# Refining an antibody against a Planktothrix iron-sulfur protein

The antibody covered a patch of strands and loops on a 2Fe-2S iron-sulfur cluster-binding protein from Planktothrix. This surface mixed small hydrophobic side chains with polar and charged ones.

Target: MDLTSSDSEINSQNNTPEIPVKTATIVFAKSGKTITCTENELILDVAEREGIPIPSSCRSGNCGTCQQKLIEGQIQYNNNPDAAKDLEPGMILTCSAQAINTVVIDA

Starting antibody Fv: VH: EVQLQQSGAELVRPGALVKLSCKASGFSITDHFIHWVKQRPEQGLEWIGWILLQAGVSIYDPRFRGKASITADTSSNTAYLQLSSLTSEDAAVYYCATTKDGSIIGMGYWGQGTTLTVSA VL: DIQMTQSPSSLFASLGGKVTITCKASQDIDNNLAWFQHKPGKGPRLLIHYADTLQPGIPSRFSGSGSGRDYSFSISNLEPEDIATYYCLQFGAYSTFGGGTKLEIK

Residues are numbered sequentially along each chain. All structures and binding changes here were computed, not measured. Each design was compared with the template, the best design up to that point.

## 1. Light-chain Asn32Gln

With Asn32Gln, the predicted complex seemed more loosely bound. In CDR-L1, Asn32 had only grazed target Lys30. The longer amide could not be placed reliably, leaving the cause unclear, and the edit was dropped.

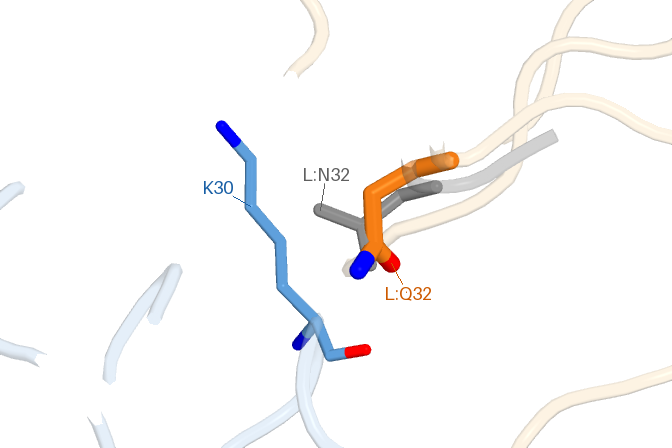
Light-chain Asn32Gln near target Lys30, with the old side chain gray, the new one orange and the target blue. These views use one predicted model apiece and draw its polar contacts as dashes; the text counts only contacts that most of the models share.

## 2. Heavy-chain Ile59Gln/Ser103Gly with light-chain Phe91Val

The predicted outcome was a loss of affinity. All the original residues lay at the fringe: Ile59 by target Ile71 and Glu72, Ser103 by target Gly32, and Phe91 by target Lys30. The variant's pose was uncertain, no single edit could be blamed, and the template stayed.

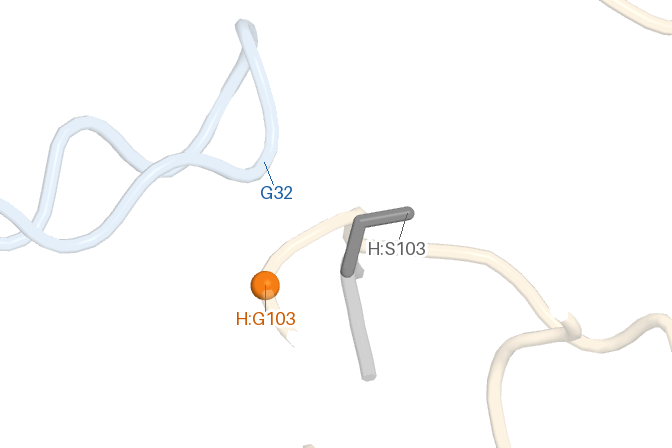
Heavy-chain Ser103Gly near target Gly32, overlaid on the earlier pose.

## 3. Light-chain Ala93Arg

This variant was predicted to bind more strongly and became the template. In CDR-L3, Ala93 had rested against target Ile71 and Asp106, with a backbone hydrogen bond to the latter. Arginine gave up Asp106 but stayed against Ile71, hydrogen-bonded to its backbone and formed a salt bridge with target Glu72. That charge pairing plausibly helped.

The pose also shifted. Heavy-chain Phe33, Ile59 and Ser103 gained contact with target Ala29, Glu72 and Lys30, respectively, while heavy-chain Val57 left target Val104 and light-chain Tyr94 left Ile71.

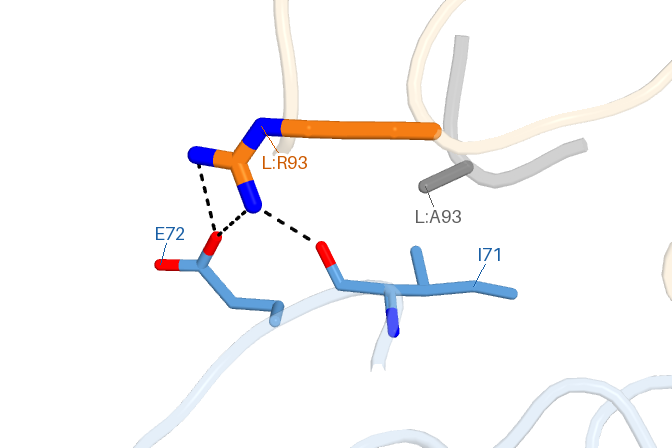
Light-chain Ala93Arg with target Ile71 and Glu72, in the new pose.

## 4. Heavy-chain Asp101Pro/Ile105Pro with light-chain Arg93Gly

Binding probably improved, according to the prediction, and these edits were carried forward. In CDR-H3, Asp101 had brushed target Gly32, whereas Pro101 made no lasting contact. Position 105 moved from target Lys30 to Ser31. Gly93 surrendered arginine's interactions but restored the backbone hydrogen bond to target Asp106.

The pose shifted again, bringing heavy-chain Phe33 against target Gly32 and heavy-chain Trp50 and Val57 against target Val104. Heavy-chain Phe33 lost target Ala29, Ile104 lost its backbone hydrogen bond to that residue, and Ser103 left Lys30. Proline stiffens a loop and glycine frees it, so backbone shape may have mattered, but no edit was isolated.

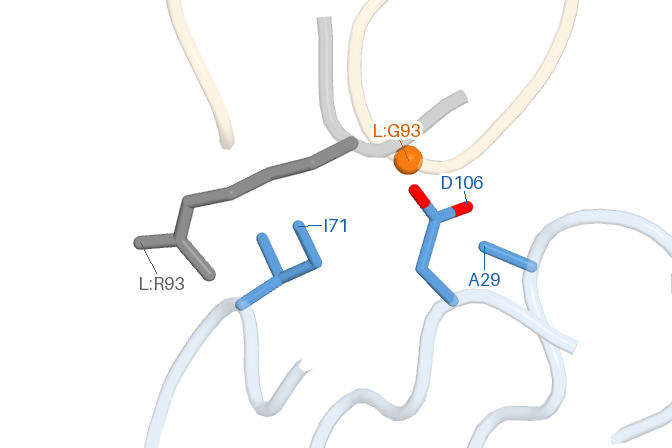
Light-chain Arg93Gly with target Ala29, Ile71 and Asp106, in the new pose.

## 5. Heavy-chain Leu52Thr/Gln54Phe/Ala55Trp

Predicted binding trailed the template's by far, and the edits were discarded. In CDR-H2, Leu52 had covered target Val27, Gln54 had met target Thr34, and Ala55 had skimmed target Thr25, Val27 and Thr102. No dependable pose emerged. Shrinking the leucine while adding large rings may have spoiled the fit against these strands.

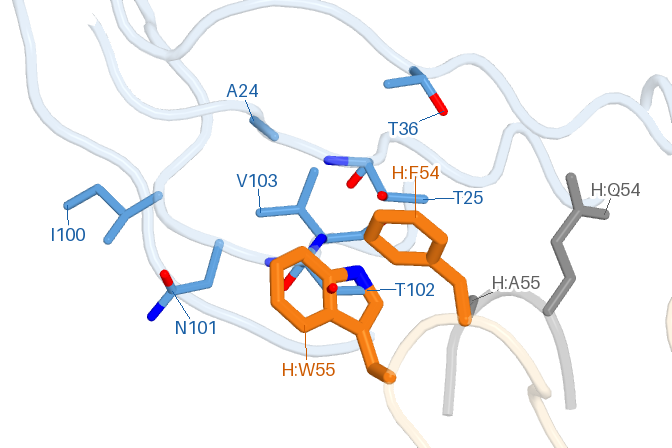
Heavy-chain Ala55Trp/Gln54Phe near target Thr25, Thr36 and Thr102, overlaid on the earlier pose.

## 6. Heavy-chain Phe33Tyr with light-chain Gly92Gln/Gly93Ala

This combination gave a much worse predicted binder and was not kept. The antibody adopted a different pose. In CDR-H1, Tyr33 retained target Gly32 and hydrogen-bonded to target Thr34, but lost Val27. Position 92 traded faint contacts with target Ala29, Lys30 and Asp106 for equally faint ones with Lys30, Ser31 and Pro53. Ala93 lay against Lys30, without the Asp106 bond. The new hydrogen bond apparently could not offset the rearrangement.

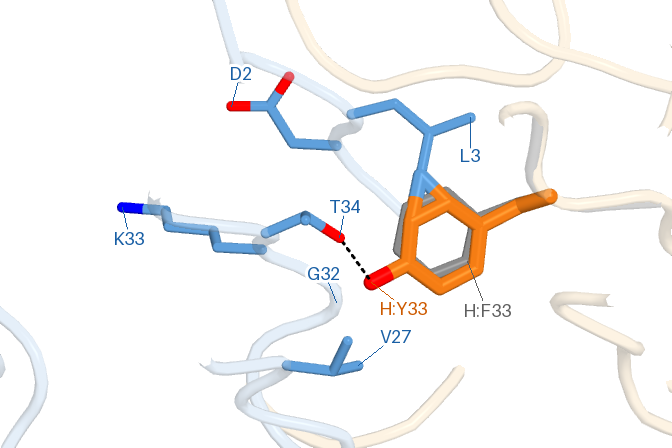
Heavy-chain Phe33Tyr with target Val27, Gly32 and Thr34, in the new pose.

## 7. Light-chain Gly92Met

With Gly92Met, the modelled complex seemed far more loosely bound, so glycine stayed. It had made only glancing contact with target Ala29, Lys30 and Asp106, and the variant could not be positioned with confidence. This spot may lack room for a long side chain, or need glycine's backbone freedom.

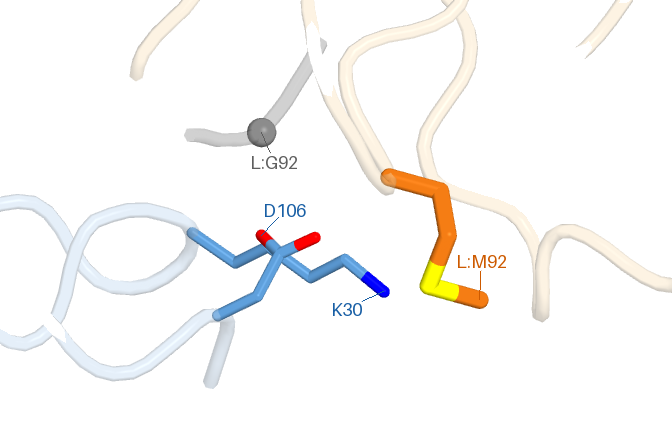
Light-chain Gly92Met near target Lys30 and Asp106, overlaid on the earlier pose.

## 8. Heavy-chain Ile59Trp

The prediction was a large loss of affinity, and the edit was dropped. Ile59 had nestled against target Ile71 and Glu72, while the tryptophan variant had no reliable pose. Its rigid double ring was perhaps too bulky for that loop.

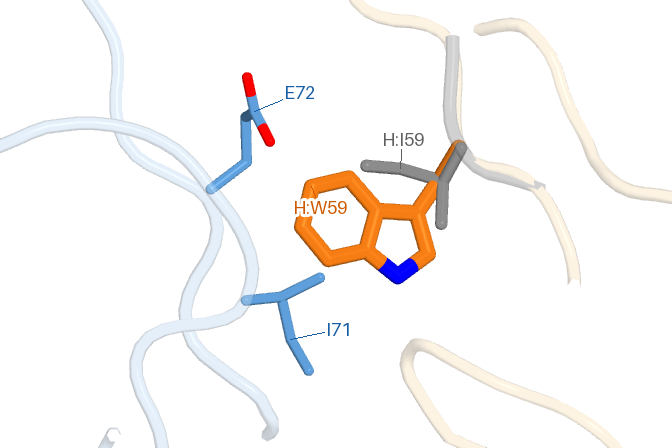
Heavy-chain Ile59Trp near target Ile71 and Glu72, overlaid on the earlier pose.

## 9. Heavy-chain Leu52Ile/Val57Ile with light-chain Gly93Arg

This variant was predicted to bind much more weakly and was set aside. Its pose was unresolved, whereas the template had Leu52 on target Val27, Val57 on target Val104 and Gly93 bonded to target Asp106. Arg93 had helped in design 3, so either the isoleucines fitted poorly or its benefit depended on the earlier loops and pose.

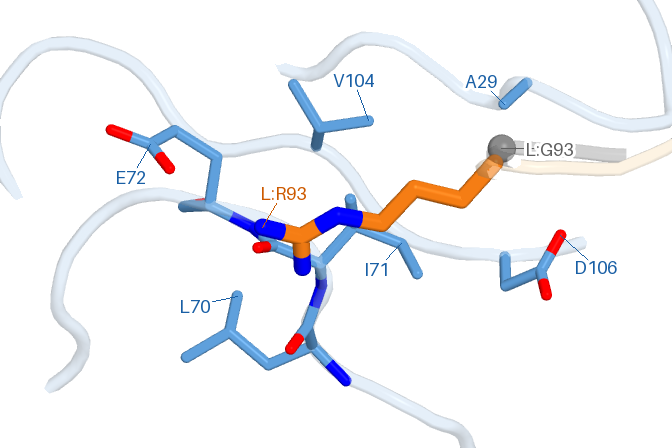
Light-chain Gly93Arg near target Ile71, Glu72 and Asp106, overlaid on the earlier pose.

## 10. Heavy-chain Phe33Ala

Modelled binding probably deteriorated sharply, so Phe33 stayed. Its ring had lain across target Val27 and Gly32, where the absence of a side chain exposes the backbone. The variant found no trustworthy pose, presumably because a methyl group could not cover that surface.

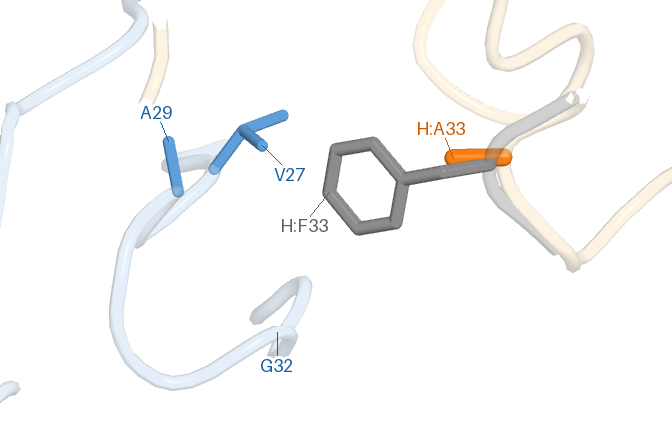
Heavy-chain Phe33Ala near target Val27, Ala29 and Gly32, overlaid on the earlier pose.

## 11. Heavy-chain Phe33Tyr/Gln54Glu with light-chain Asn32Gln

Predicted binding fell far short of the template's, and none of the edits was kept. Tyr33 again held target Gly32 but lost Val27. Glu54 stayed against target Thr34 and added a hydrogen bond, Gln32 still only grazed target Lys30, and heavy-chain Pro105 lost target Ser31. The recurring loss of Val27 suggested a cost to tyrosine's hydroxyl, although that edit was never tested alone.

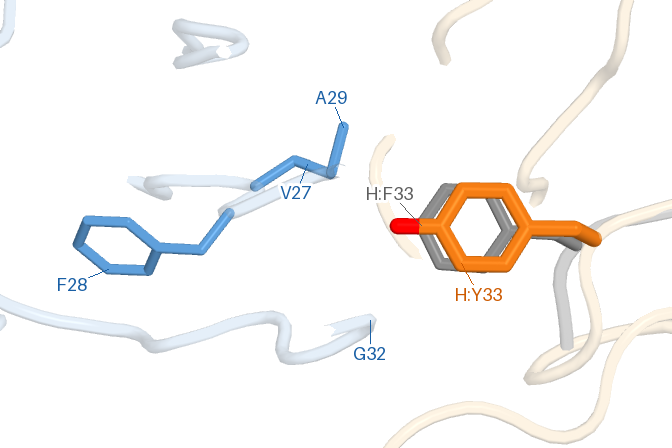
Heavy-chain Phe33Tyr with target Val27, Ala29 and Gly32.

## 12. Heavy-chain Phe33Pro/Val57Ile with light-chain Asn32Arg

These edits made a far worse predicted binder, and the template stood. No pose was dependable. Proline removed the ring over target Val27 and Gly32, isoleucine added bulk at target Val104, and arginine put a positive charge near target Lys30. Any of these could have contributed.

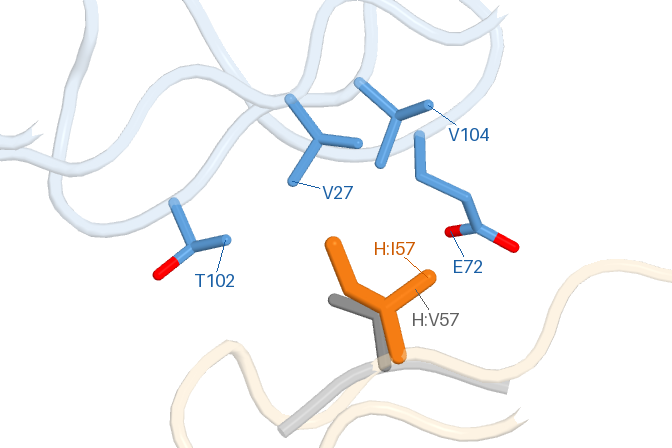
Heavy-chain Val57Ile with target Val27, Thr102 and Val104.

## 13. Heavy-chain Phe33Arg

With Phe33Arg, the computed complex seemed much more loosely bound, and the edit was discarded. The contacts with target Val27 and Gly32 gave way to an uncertain pose. Arginine is large but charged and flexible, so this patch probably needed a flat nonpolar face as well as size.

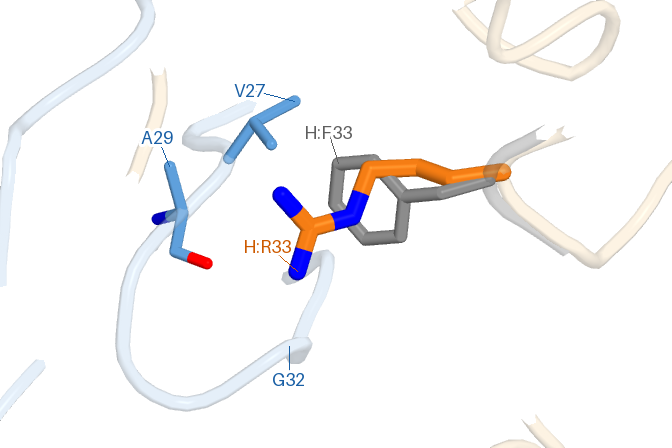
Heavy-chain Phe33Arg near target Val27, Ala29 and Gly32, overlaid on the earlier pose.

## 14. Light-chain Tyr94Ser

A steep loss of affinity was predicted, so tyrosine stayed. In the template it leaned on target Ile71, but the serine variant could not be placed reliably. Keeping a hydroxyl without the ring was not enough, which suggested that hydrophobic cover mattered.

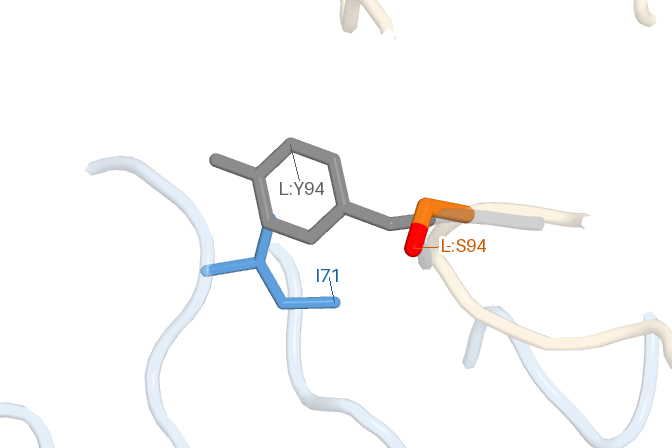
Light-chain Tyr94Ser near target Ile71.

## 15. Heavy-chain Leu52Tyr/Gln54Ser/Ala55Asn

This variant was a much weaker predicted binder and was not retained. Its pose was undetermined. The edits put a bulky ring by target Val27, shortened the side chain reaching target Thr34 and added an amide near target Thr25 and Thr102. As in design 5, the loop's fit may have suffered, with no single edit identifiable as the cause.

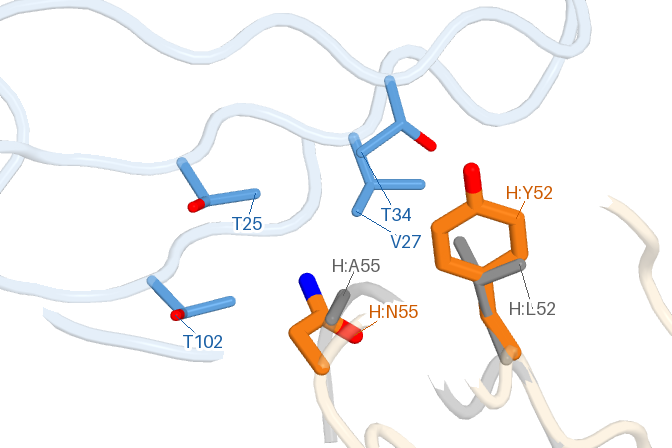
Heavy-chain Ala55Asn/Leu52Tyr near target Thr25, Val27, Thr34 and Thr102, overlaid on the earlier pose.

## 16. Heavy-chain Pro105Ile

Predicted binding persisted essentially unchanged, and the template kept proline. Pro105 had rested on target Ser31, whereas the restored isoleucine just brushed target Lys30. This reversion suggested that the gain in design 4 did not depend on Pro105.

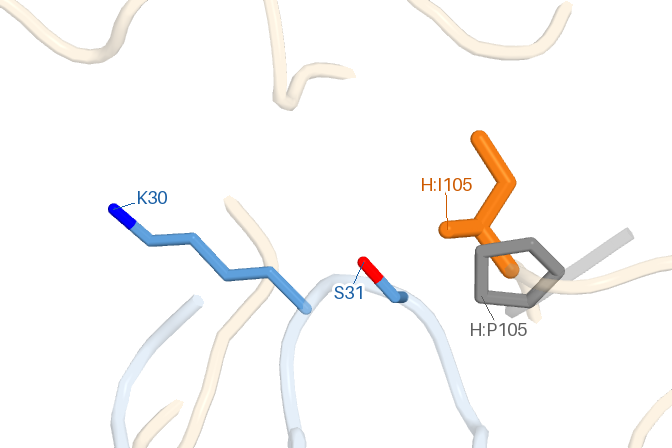
Heavy-chain Pro105Ile with target Lys30 and Ser31.

## 17. Light-chain Asn32Asp

Predicted binding surpassed the template's, and the edit was carried forward. Asparagine had only skimmed target Lys30, but aspartate settled against it and formed a salt bridge. Since the side chains are nearly the same size, the negative charge was the likely benefit. The longer, neutral glutamine in design 1 had offered no such pairing.

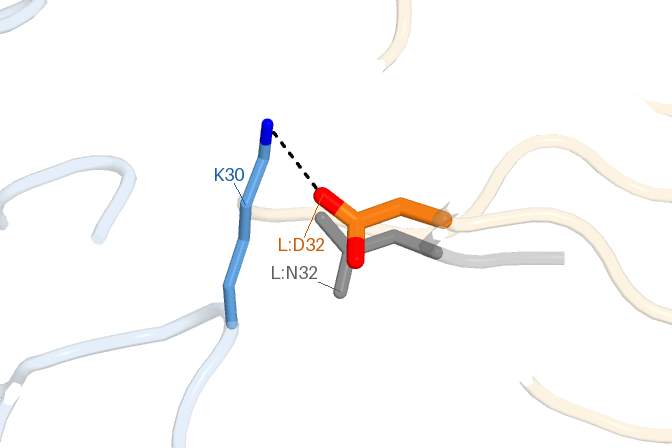
Light-chain Asn32Asp with target Lys30.

## 18. Heavy-chain Gln54Tyr

Gln54Tyr gave a worse predicted binder and was dropped. Tyrosine lay against target Thr34 as glutamine had, while heavy-chain Pro105 lost a contact with target Lys30 that it made in the template. The ring gained no new partner and may have nudged the antibody, though the contacts did not settle the cause.

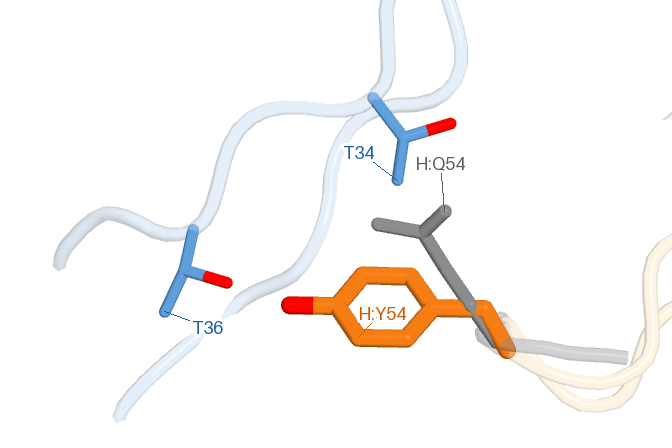
Heavy-chain Gln54Tyr with target Thr34 and Thr36.

## What this target wants from a binder

Design 17 was the best overall, with a confidently modelled interface and far better predicted binding than the start. It carried heavy-chain Asp101Pro/Ile105Pro and light-chain Asn32Asp/Ala93Gly.

Final antibody Fv: VH: EVQLQQSGAELVRPGALVKLSCKASGFSITDHFIHWVKQRPEQGLEWIGWILLQAGVSIYDPRFRGKASITADTSSNTAYLQLSSLTSEDAAVYYCATTKPGSIPGMGYWGQGTTLTVSA VL: DIQMTQSPSSLFASLGGKVTITCKASQDIDNDLAWFQHKPGKGPRLLIHYADTLQPGIPSRFSGSGSGRDYSFSISNLEPEDIATYYCLQFGGYSTFGGGTKLEIK

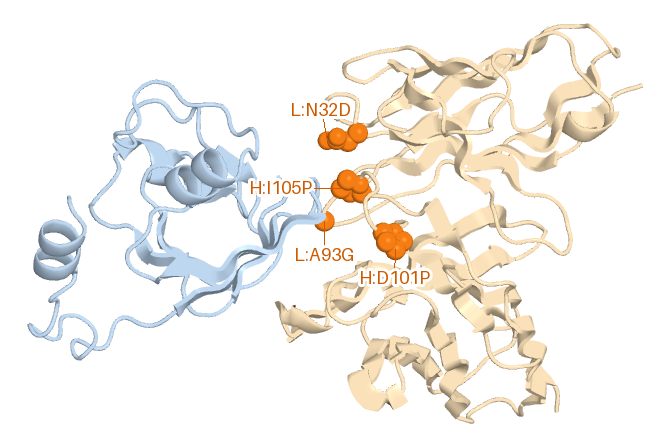
The final complex, with the target pale blue, the antibody pale orange and side chains that differ from the start as orange spheres.

The predictions favored nonpolar cover over the target's strands: heavy-chain Phe33 across Val27 and Gly32, Leu52 on Val27, and Trp50 and Val57 on Val104. Target Ile71 suited heavy-chain Ile59 and light-chain Tyr94, while heavy-chain Gln54 was preferred to tyrosine at target Thr34.

Among the charged residues, target Lys30 favored a short acidic partner at light-chain 32, and target Asp106 took a backbone hydrogen bond from light-chain Gly93. Arginine there could instead reach target Glu72, but helped only in the earlier setting. Heavy-chain 105 accepted proline or isoleucine beside the target's Lys30 loop.

The predictions argued against replacing heavy-chain Phe33, removing the ring of light-chain Tyr94, adding bulk at heavy-chain 59 or light-chain 92, and changing several CDR-H2 residues at once.